The target is a CopG-domain ribbon-helix-helix protein from an unclassified virus of the Bicaudaviridae. Its binding site is largely helical, with a hydrophobic patch bordered by charged side chains and loops.

Target sequence: MGKRIVSFRIERSAIELIDLKNQNRSSVIRDAINYLIQEGITNDDILKIALSIPIDEKKQASVKIDEETLDRLKQIAEENNIQVSELIRIAIWKLLLKEGAVSFAN

The starting design is an 88-residue helical minibinder: NNLEKYQKYVDSVEARLDDSLEKIFLKKVEEILKELPETISKVYDFLKKNPSAKPFEIAKKFGISVAQAMVVKYIVEKRLIKELEEQQ

Predicted complex (target, then binder):
Amino acid sequence: MGKRIVSFRIERSAIELIDLKNQNRSSVIRDAINYLIQEGITNDDILKIALSIPIDEKKQASVKIDEETLDRLKQIAEENNIQVSELIRIAIWKLLLKEGAVSFAN
Amino acid sequence: NNLEKYQKYVDSVEARLDDSLEKIFLKKVEEILKELPETISKVYDFLKKNPSAKPFEIAKKFGISVAQAMVVKYIVEKRLIKELEEQQ
């Protein structure tokens, strides 16, 4: 079973919030990805999440995931007409917003 | 000033849309214009009286999803901005 490193950009505040969880950063990111895959996501969900993200500087990040997970992400990204890197960002913010990291902009 | 409130929301939405998200957003705009014209009309009147109303308040009041409310608010406030600027 192969693993792949996937790069993405995400708001600095997201990384800070992840690090406050006192867990391995990559493990939290993988959990967010798997949760999105398990629950599924629609264009409406993507818009709601994307429009709720705090405006902040973005930083480069990466995550190592297995090929099965990456293939599933590619399928979901294609279905929703977005890039895999953007879908990972959405997955992370989906988790953080559920846990009370709230944008009051919207 | 209502213009500032409308502009703040419109700018915040536009600041969040990269190239790929913009495509999804514009498709949703087209869908809403076609399917919810009466709701747009009602929200227009509502936002003139309630310029600080949040998307979740609109969603609740008009029985639409929060995603729909975010887009309807954008459509309506963009029109309100244009109208206020034309009064100059």
């Amino acid at each position: 079973m192969g693993k792949r490193i996937v790069s993405f950009r995400i708001e600095r505040s997201a990384i800070e919030l992840i690090d406050l969880k006192n867990q391995n950063r990559s493990s939290v990111i993988r959990d967010a990805i798997n949760y999105l895959i398990q629950e599924g996501i629609t264009n409406d969900d993507i818009l709601k999440i994307a429009l709720s993200i705090p405006i902040d500087e973005k930083k480069q990040a990466s995550v190592k995931i297995d090929e099965e997970t990456l293939d599933r992400l590619k399928q979901i990204a294609e279905e929703n007409n977005i890039q895999v890197s953007e879908l990972i960002r959405i997955a992370i913010w989906k988790l953080l917003l559920k846990e009370g990291a709230v944008s009051f902009a919207n | 000033n209502n213009l500032e409130k409308y502009q703040k929301y419109v700018d915040s939405v536009e600041a969040r849309l990269d190239d790929s998200l913009e495509k999804i957003f514009l498709k949703k705009v087209e869908e809403i214009l076609k399917e919810l014209p009466e709701t747009i009309s009602k929200v227009y009147d509502f936002l003139k009286k309630n310029p600080s109303a949040k998307p979740f308040e609109i969603a609740k009041k008009f029985g639409i999803s929060v995603a729909q409310a975010m887009v309807v608010k954008y459509i309506v406030e963009k029109r309100l901005i244009k109208e206020l600027e034309e009064q100059q």

The target's Leu47, Ala50 and Leu51 form the middle of the patch, with Asp44, Lys48, Glu86 and the loop around Ile53 nearby. The binder meets this surface mainly through helices 1, 2 and 5.

All structures and binding outcomes here are computed predictions, with no affinity measurements behind them. Each candidate carries changes to the binder and is compared with its parent, the best design so far.

## Candidate 1: L17Q/K28N

The binder's loop residue Leu17 only grazes target Leu51, while Lys28 in helix 2 forms a salt bridge with target Asp44 and rests against Leu47. Replacing both with amides brings a large predicted loss, so the starting design remains the parent. No reliable bound arrangement emerges. Losing the charge pair is a plausible cause, but the two changes cannot be separated.

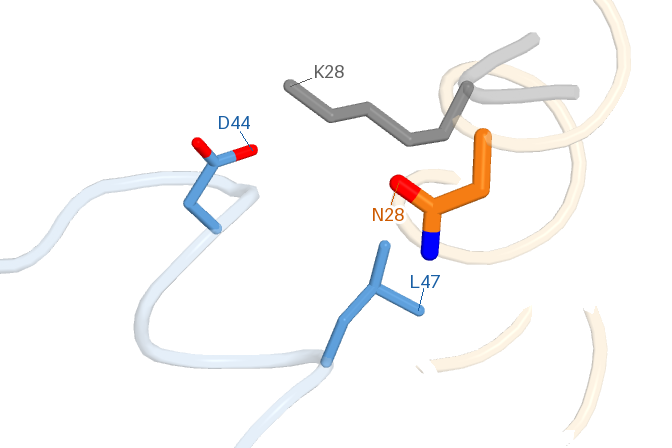
K28N, overlaid on the parent's pose, with the old side chain gray, the new one orange, and target Asp44 and Leu47 blue. Throughout, dashed lines are the polar contacts of just the one model drawn; the discussion ignores those that don't recur across predictions.

## Candidate 2: I24M

Ile24, in binder helix 2, lies against the target's Asn43, Leu47 and Ile82. Methionine gives a predicted gain, and this candidate becomes the parent. Met24 keeps the first two contacts and trades Ile82 for target Ile46, while binder Ser20 gains a hydrogen bond to target Glu86. A flexible, unbranched side chain probably settles against the target helix more easily than isoleucine does.

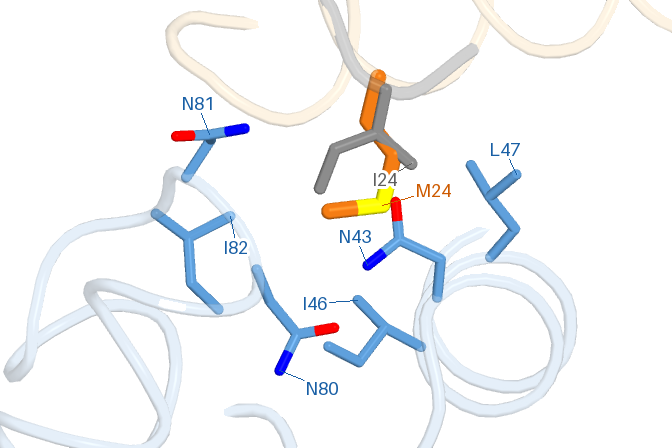
I24M among the target's Asn43, Ile46, Leu47 and Ile82.

## Candidate 3: S20D/M70D

Binder Ser20, in helix 2, touches target Ile82 as well as bonding to Glu86, and Met70 in helix 5 covers target Lys48 and Leu51. The two aspartates produce a predicted loss and are dropped.

Asp20 bonds to the backbone of target Gln83 in place of Glu86, Asp70 keeps only Leu51, and binder Phe25 loses Leu51. Despite some new packing elsewhere, negative charge may be costly near Glu86, against the hydrophobic patch, or both.

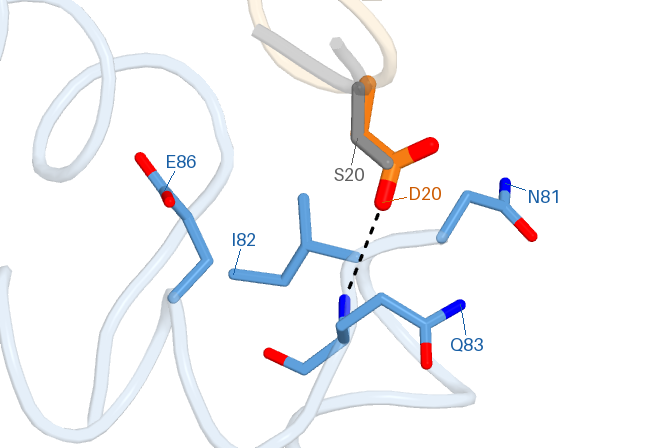
S20D beside target Ile82, Gln83 and Glu86.

## Candidate 4: S20G

Here binder Ser20, with its contacts to target Ile82 and Glu86, is trimmed to glycine. Predicted binding is essentially unchanged, and the parent stays. Gly20 gives up the Ile82 contact but bonds to Glu86 through its backbone, which suggests that the serine side chain is dispensable.

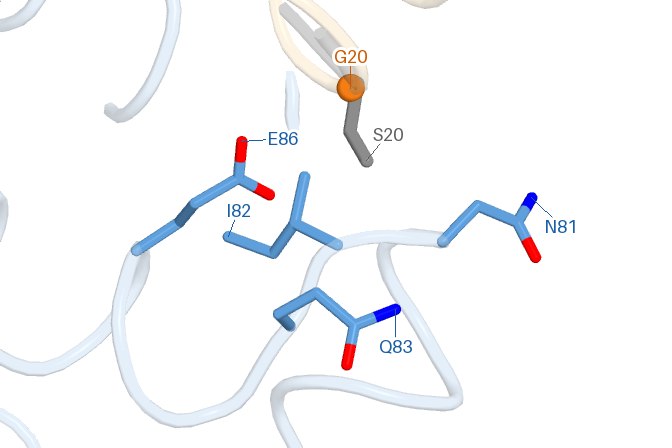
S20G with the target's Asn81, Ile82, Gln83 and Glu86.

## Candidate 5: R16Q/A67G

Arg16 in binder helix 1 hydrogen-bonds to the backbone of target Leu51 and Ile53 and lies along Leu51 and Ile55. Ala67 in helix 5 touches target Asp44. A large predicted loss follows, and neither change is kept.

Gln16 retains the Ile53 bond and reaches target Arg89, but loses Leu51 and Ile55. Gly67 makes no lasting contact, and binder Ser20 loses its bond to target Glu86. The shorter side chains probably cover too little surface, though their shares of the cost are unknown.

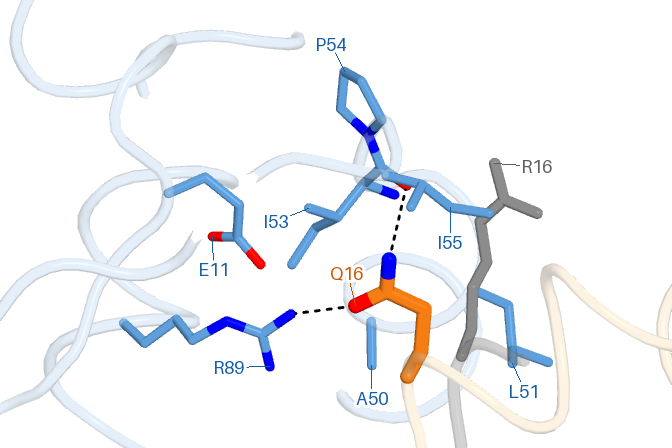
R16Q near target Leu51, Ile53, Ile55 and Arg89.

## Candidate 6: M24I/K28M

Binder Met24 contacts target Asn43, Ile46 and Leu47, and one turn along, Lys28 pairs with target Asp44. Changing both leads to a large predicted loss, so the parent stands.

Ile24 returns to its original contacts, and Met28 touches Asp44 and Leu47 with no charge to offer. Binder Ser20 loses its hydrogen bond, and binder Phe25 parts from target Leu51. Undoing the earlier gain likely explains some of the drop, with the missing salt bridge adding to it.

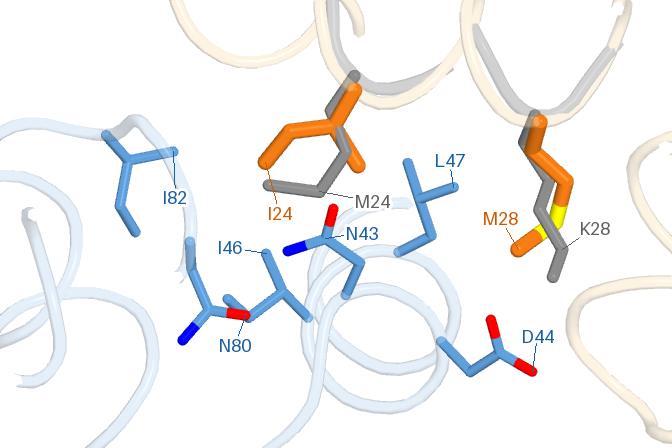
M24I/K28M against target Asn43, Asp44, Ile46, Leu47 and Ile82.

## Candidate 7: R16A/K28L

These changes replace binder Arg16, which bonds to the target backbone at Leu51 and Ile53, and binder Lys28, the partner of target Asp44. The predicted loss is large, and both are discarded. The binder cannot be placed with confidence. Neither new side chain can form hydrogen bonds or salt bridges, so the design may have lost the polar anchors that orient it.

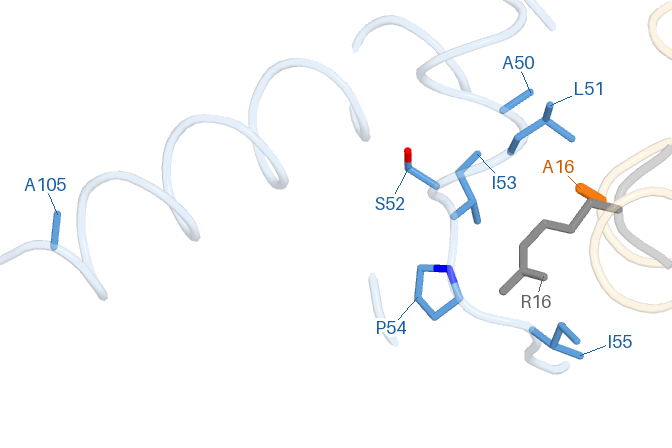
R16A with target Leu51, Ile53 and Ile55.

## Candidate 8: D19G/S20G

Asp19, in the binder loop before helix 2, sits near the like-charged target Glu86, and its neighbour Ser20 contacts target Glu86 and Ile82. Two glycines yield a predicted gain, making this the new parent.

Gly19 only brushes Glu86, while Gly20 bonds to it through the backbone. Since S20G alone was neutral in the same parent, the benefit points to D19G, perhaps in concert with Gly20. Relief of charge repulsion is the likely reason, and a more pliable loop may help.

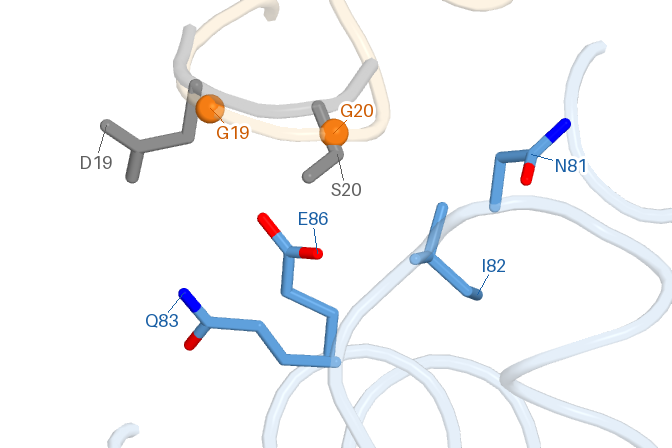
D19G/S20G next to target Ile82, Gln83 and Glu86.

## Candidate 9: R16L

Binder Arg16 now changes alone, putting at stake its bonds to the target backbone and its packing against target Leu51 and Ile55. The result is a large predicted loss, and arginine stays. Leu16 still touches target Leu51, Ile53 and Ile55 but makes no hydrogen bonds. Hydrophobic contact apparently cannot replace a long side chain that donates hydrogen bonds to exposed backbone carbonyls.

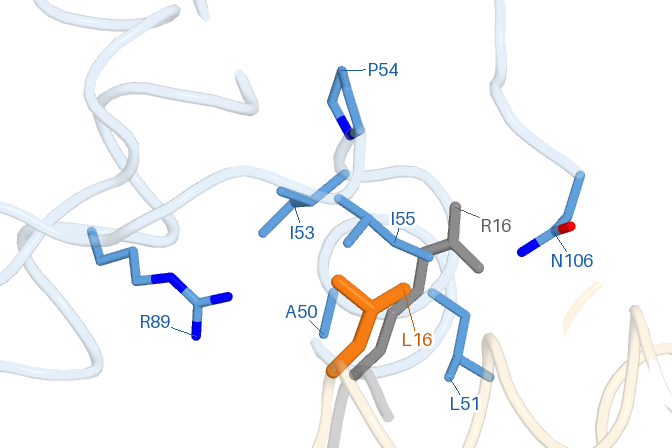
R16L facing the target's Leu51, Ile53 and Ile55.

## Candidate 10: S12G/L33Q

Ser12 in binder helix 1 hardly reaches target Ile55, and Leu33 in helix 2 has no consistent target contact. Together the changes bring a predicted gain and pass into the parent.

Gly12 skims target Phe104, and Gln33 remains off the interface. Binder Arg16 loses its bond to target Leu51, and binder Pro55 leaves target Asn106. These contacts do not explain the improvement, and neither change can be credited alone.

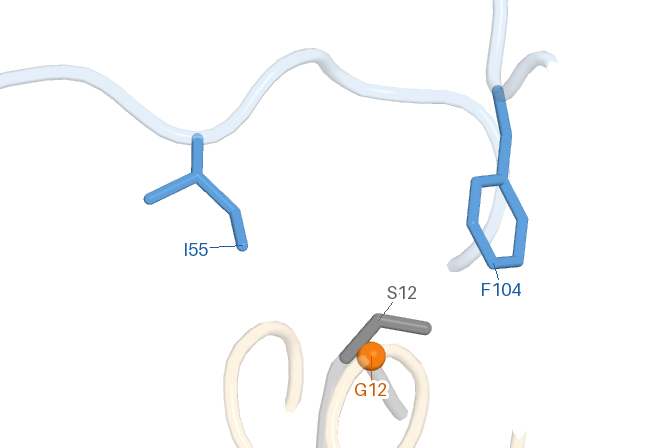
S12G with target Ile55 and Phe104.

## Candidate 11: K28I/K54R

Binder Lys28 holds target Asp44 and Leu47, whereas the binder's loop residue Lys54 only grazes target Ala105 and Asn106. This pair is set aside after a predicted loss.

Arg54 gains a bond to the Asn106 backbone, but Ile28 scarcely meets the target, and binder Met24, Phe25 and Val66 each shed some packing. The new bond seems insufficient to repay the lost salt bridge and looser fit.

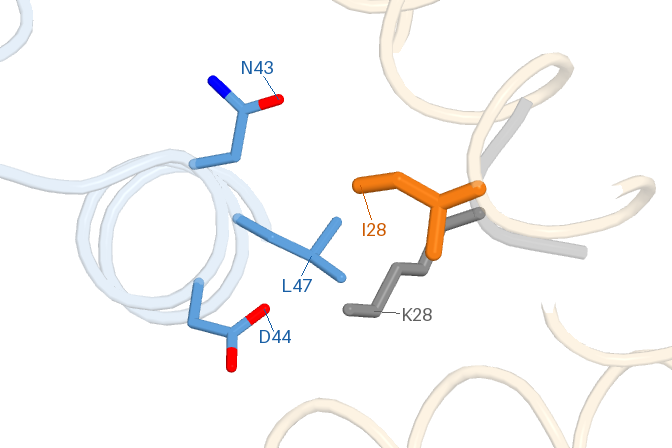
K28I beside target Asn43, Asp44 and Leu47.

## Candidate 12: F25D/V66I

Phe25 in binder helix 2 covers target Leu47 and Leu51, and Val66 in helix 5 leans on target Lys48. The candidate suffers a large predicted loss, leaving the parent in place. No dependable pose is available to inspect. V66I is chemically mild, so the likelier cause is a charged aspartate replacing an aromatic ring against two leucines, though it is not tested alone.

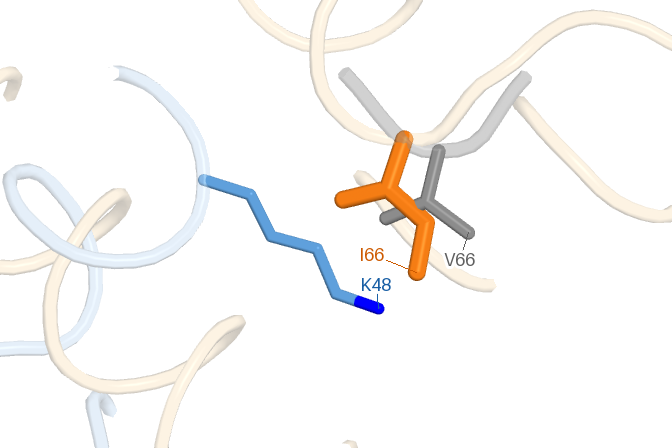
V66I, overlaid on the parent's pose, next to target Lys48.

## Candidate 13: M24I/I81V

In this parent, binder Met24 reaches target Asn43, Ile46, Leu47 and Asn80, while Ile81 in binder helix 5 has no stable target contact. The outcome is a predicted loss, and neither change carries forward.

Ile24 exchanges Asn80 for target Ile82, Val81 stays off the interface, and binder Leu17 loses target Leu51. This agrees with the preference for methionine in candidate 2, although I81V could also affect the binder's own packing.

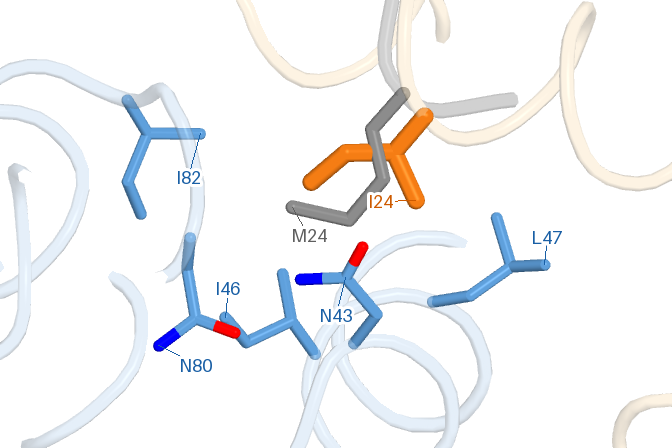
M24I among target Asn43, Ile46, Leu47, Asn80 and Ile82.

## Candidate 14: K8E/R16I

Both positions lie in binder helix 1. Lys8 makes no persistent target contact, while Arg16 bonds to the backbone of target Ile53 and touches Leu51, Ile55 and Phe104. With a large predicted loss, the candidate is dropped. Its bound position is uncertain, but by analogy with R16L, isoleucine's lack of a side-chain hydrogen-bond donor is a reasonable explanation. The charge reversal at position 8 may contribute.

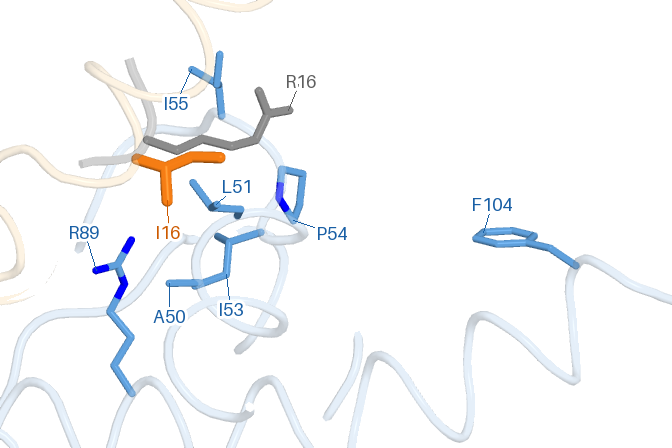
R16I with target Leu51, Ile53, Ile55 and Phe104.

## Candidate 15: F25W

Binder Phe25, lying over target Leu47 and Leu51, is exchanged for a larger aromatic residue. Predicted binding holds about level, so the parent keeps phenylalanine. Trp25 covers the same leucines, while binder Ala67 picks up target Lys48 and binder Leu21 loses target Ala50. There appears to be room for the larger ring but little to gain from it.

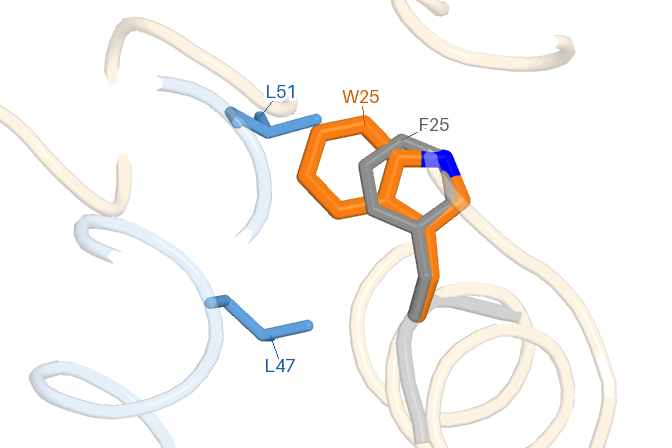
F25W over target Leu47 and Leu51.

## Candidate 16: L21Y/M24I

In binder helix 2, Leu21 nestles against target Ala50 and Ile90, and Met24 meets target Asn43, Ile46, Leu47 and Asn80. A predicted loss keeps the parent as it is.

Tyr21 touches more of the target and hydrogen-bonds to its Glu86 and Arg89. However, Ile24 retains only Asn43 and Leu47, binder Gly20 loses its Glu86 bond, and binder Val13 loses target Leu51. Because isoleucine at 24 is already disfavored, tyrosine's own effect is unclear, but its extra contacts do not rescue the pair.

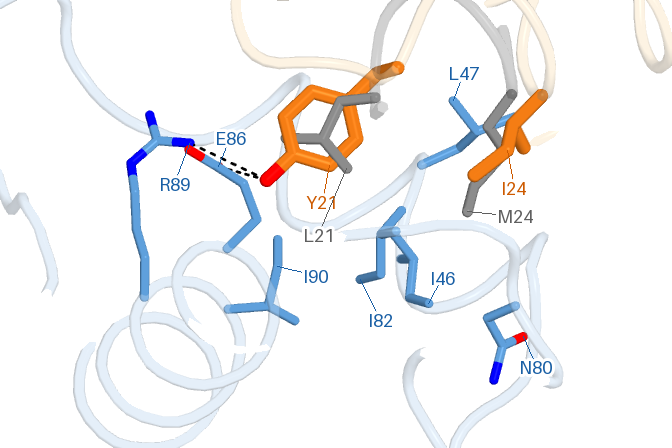
L21Y/M24I with target Ile46, Leu47, Ile82, Glu86, Arg89 and Ile90.

## Candidate 17: A15L/A67H

Two binder alanines grow: Ala15 in helix 1, which just brushes target Ile55, and Ala67 in helix 5, which rests on target Asp44. They incur a large predicted loss and are not adopted.

Leu15 now packs against Ile55, His67 still meets Asp44, and binder Arg16 regains its bond to target Leu51. The contacts offer no clear reason for the loss, though crowding is possible.

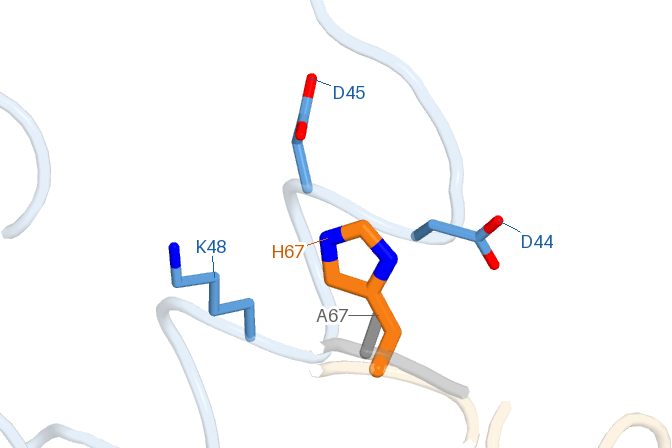
A67H near target Asp44, Asp45 and Lys48.

## What this target wants

The best design is candidate 10, which carries S12G/D19G/S20G/I24M/L33Q. It shows a large predicted gain over the start, with a confidently modelled interface.

Final sequence: NNLEKYQKYVDGVEARLDGGLEKMFLKKVEEIQKELPETISKVYDFLKKNPSAKPFEIAKKFGISVAQAMVVKYIVEKRLIKELEEQQ

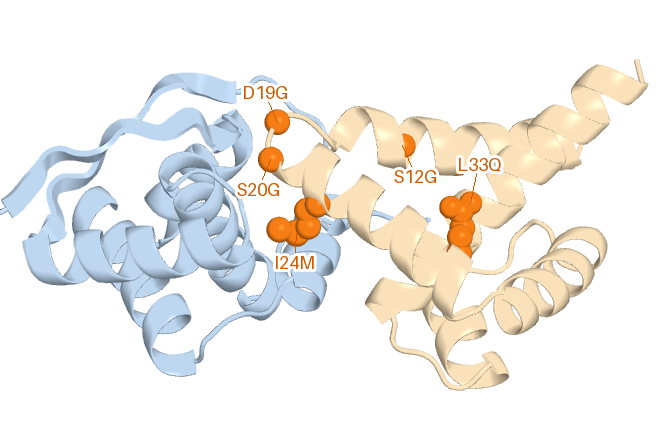
The final complex, with the target pale blue, the binder pale orange, and side chains that differ from the start as orange spheres.

The predictions favor a hydrophobic centre on binder helix 2. Leu21 meets target Ala50 and Ile90, flexible Met24 is preferred over isoleucine beside target Ile46 and Leu47, and either phenylalanine or tryptophan at 25 covers target Leu47 and Leu51. The binder's Val13, Leu17 and Met70 also surround Leu51, while its Val66 and Ala67 meet target Lys48 and Asp44.

Around that centre, the predictions favor two long, positive binder side chains: Arg16, bonding to the backbone of target Ile53, and Lys28, pairing with target Asp44. The case for Arg16 is firmer, since Lys28 changes only alongside other positions. Near target Glu86, glycines at binder positions 19 and 20 remove a negative charge while preserving a hydrogen bond.

The same predictions argue against replacing either positive anchor with a neutral residue, adding aspartate near Glu86 or on the hydrophobic patch, and enlarging binder positions 15 and 67 together. Added contacts alone are no assurance of a predicted gain.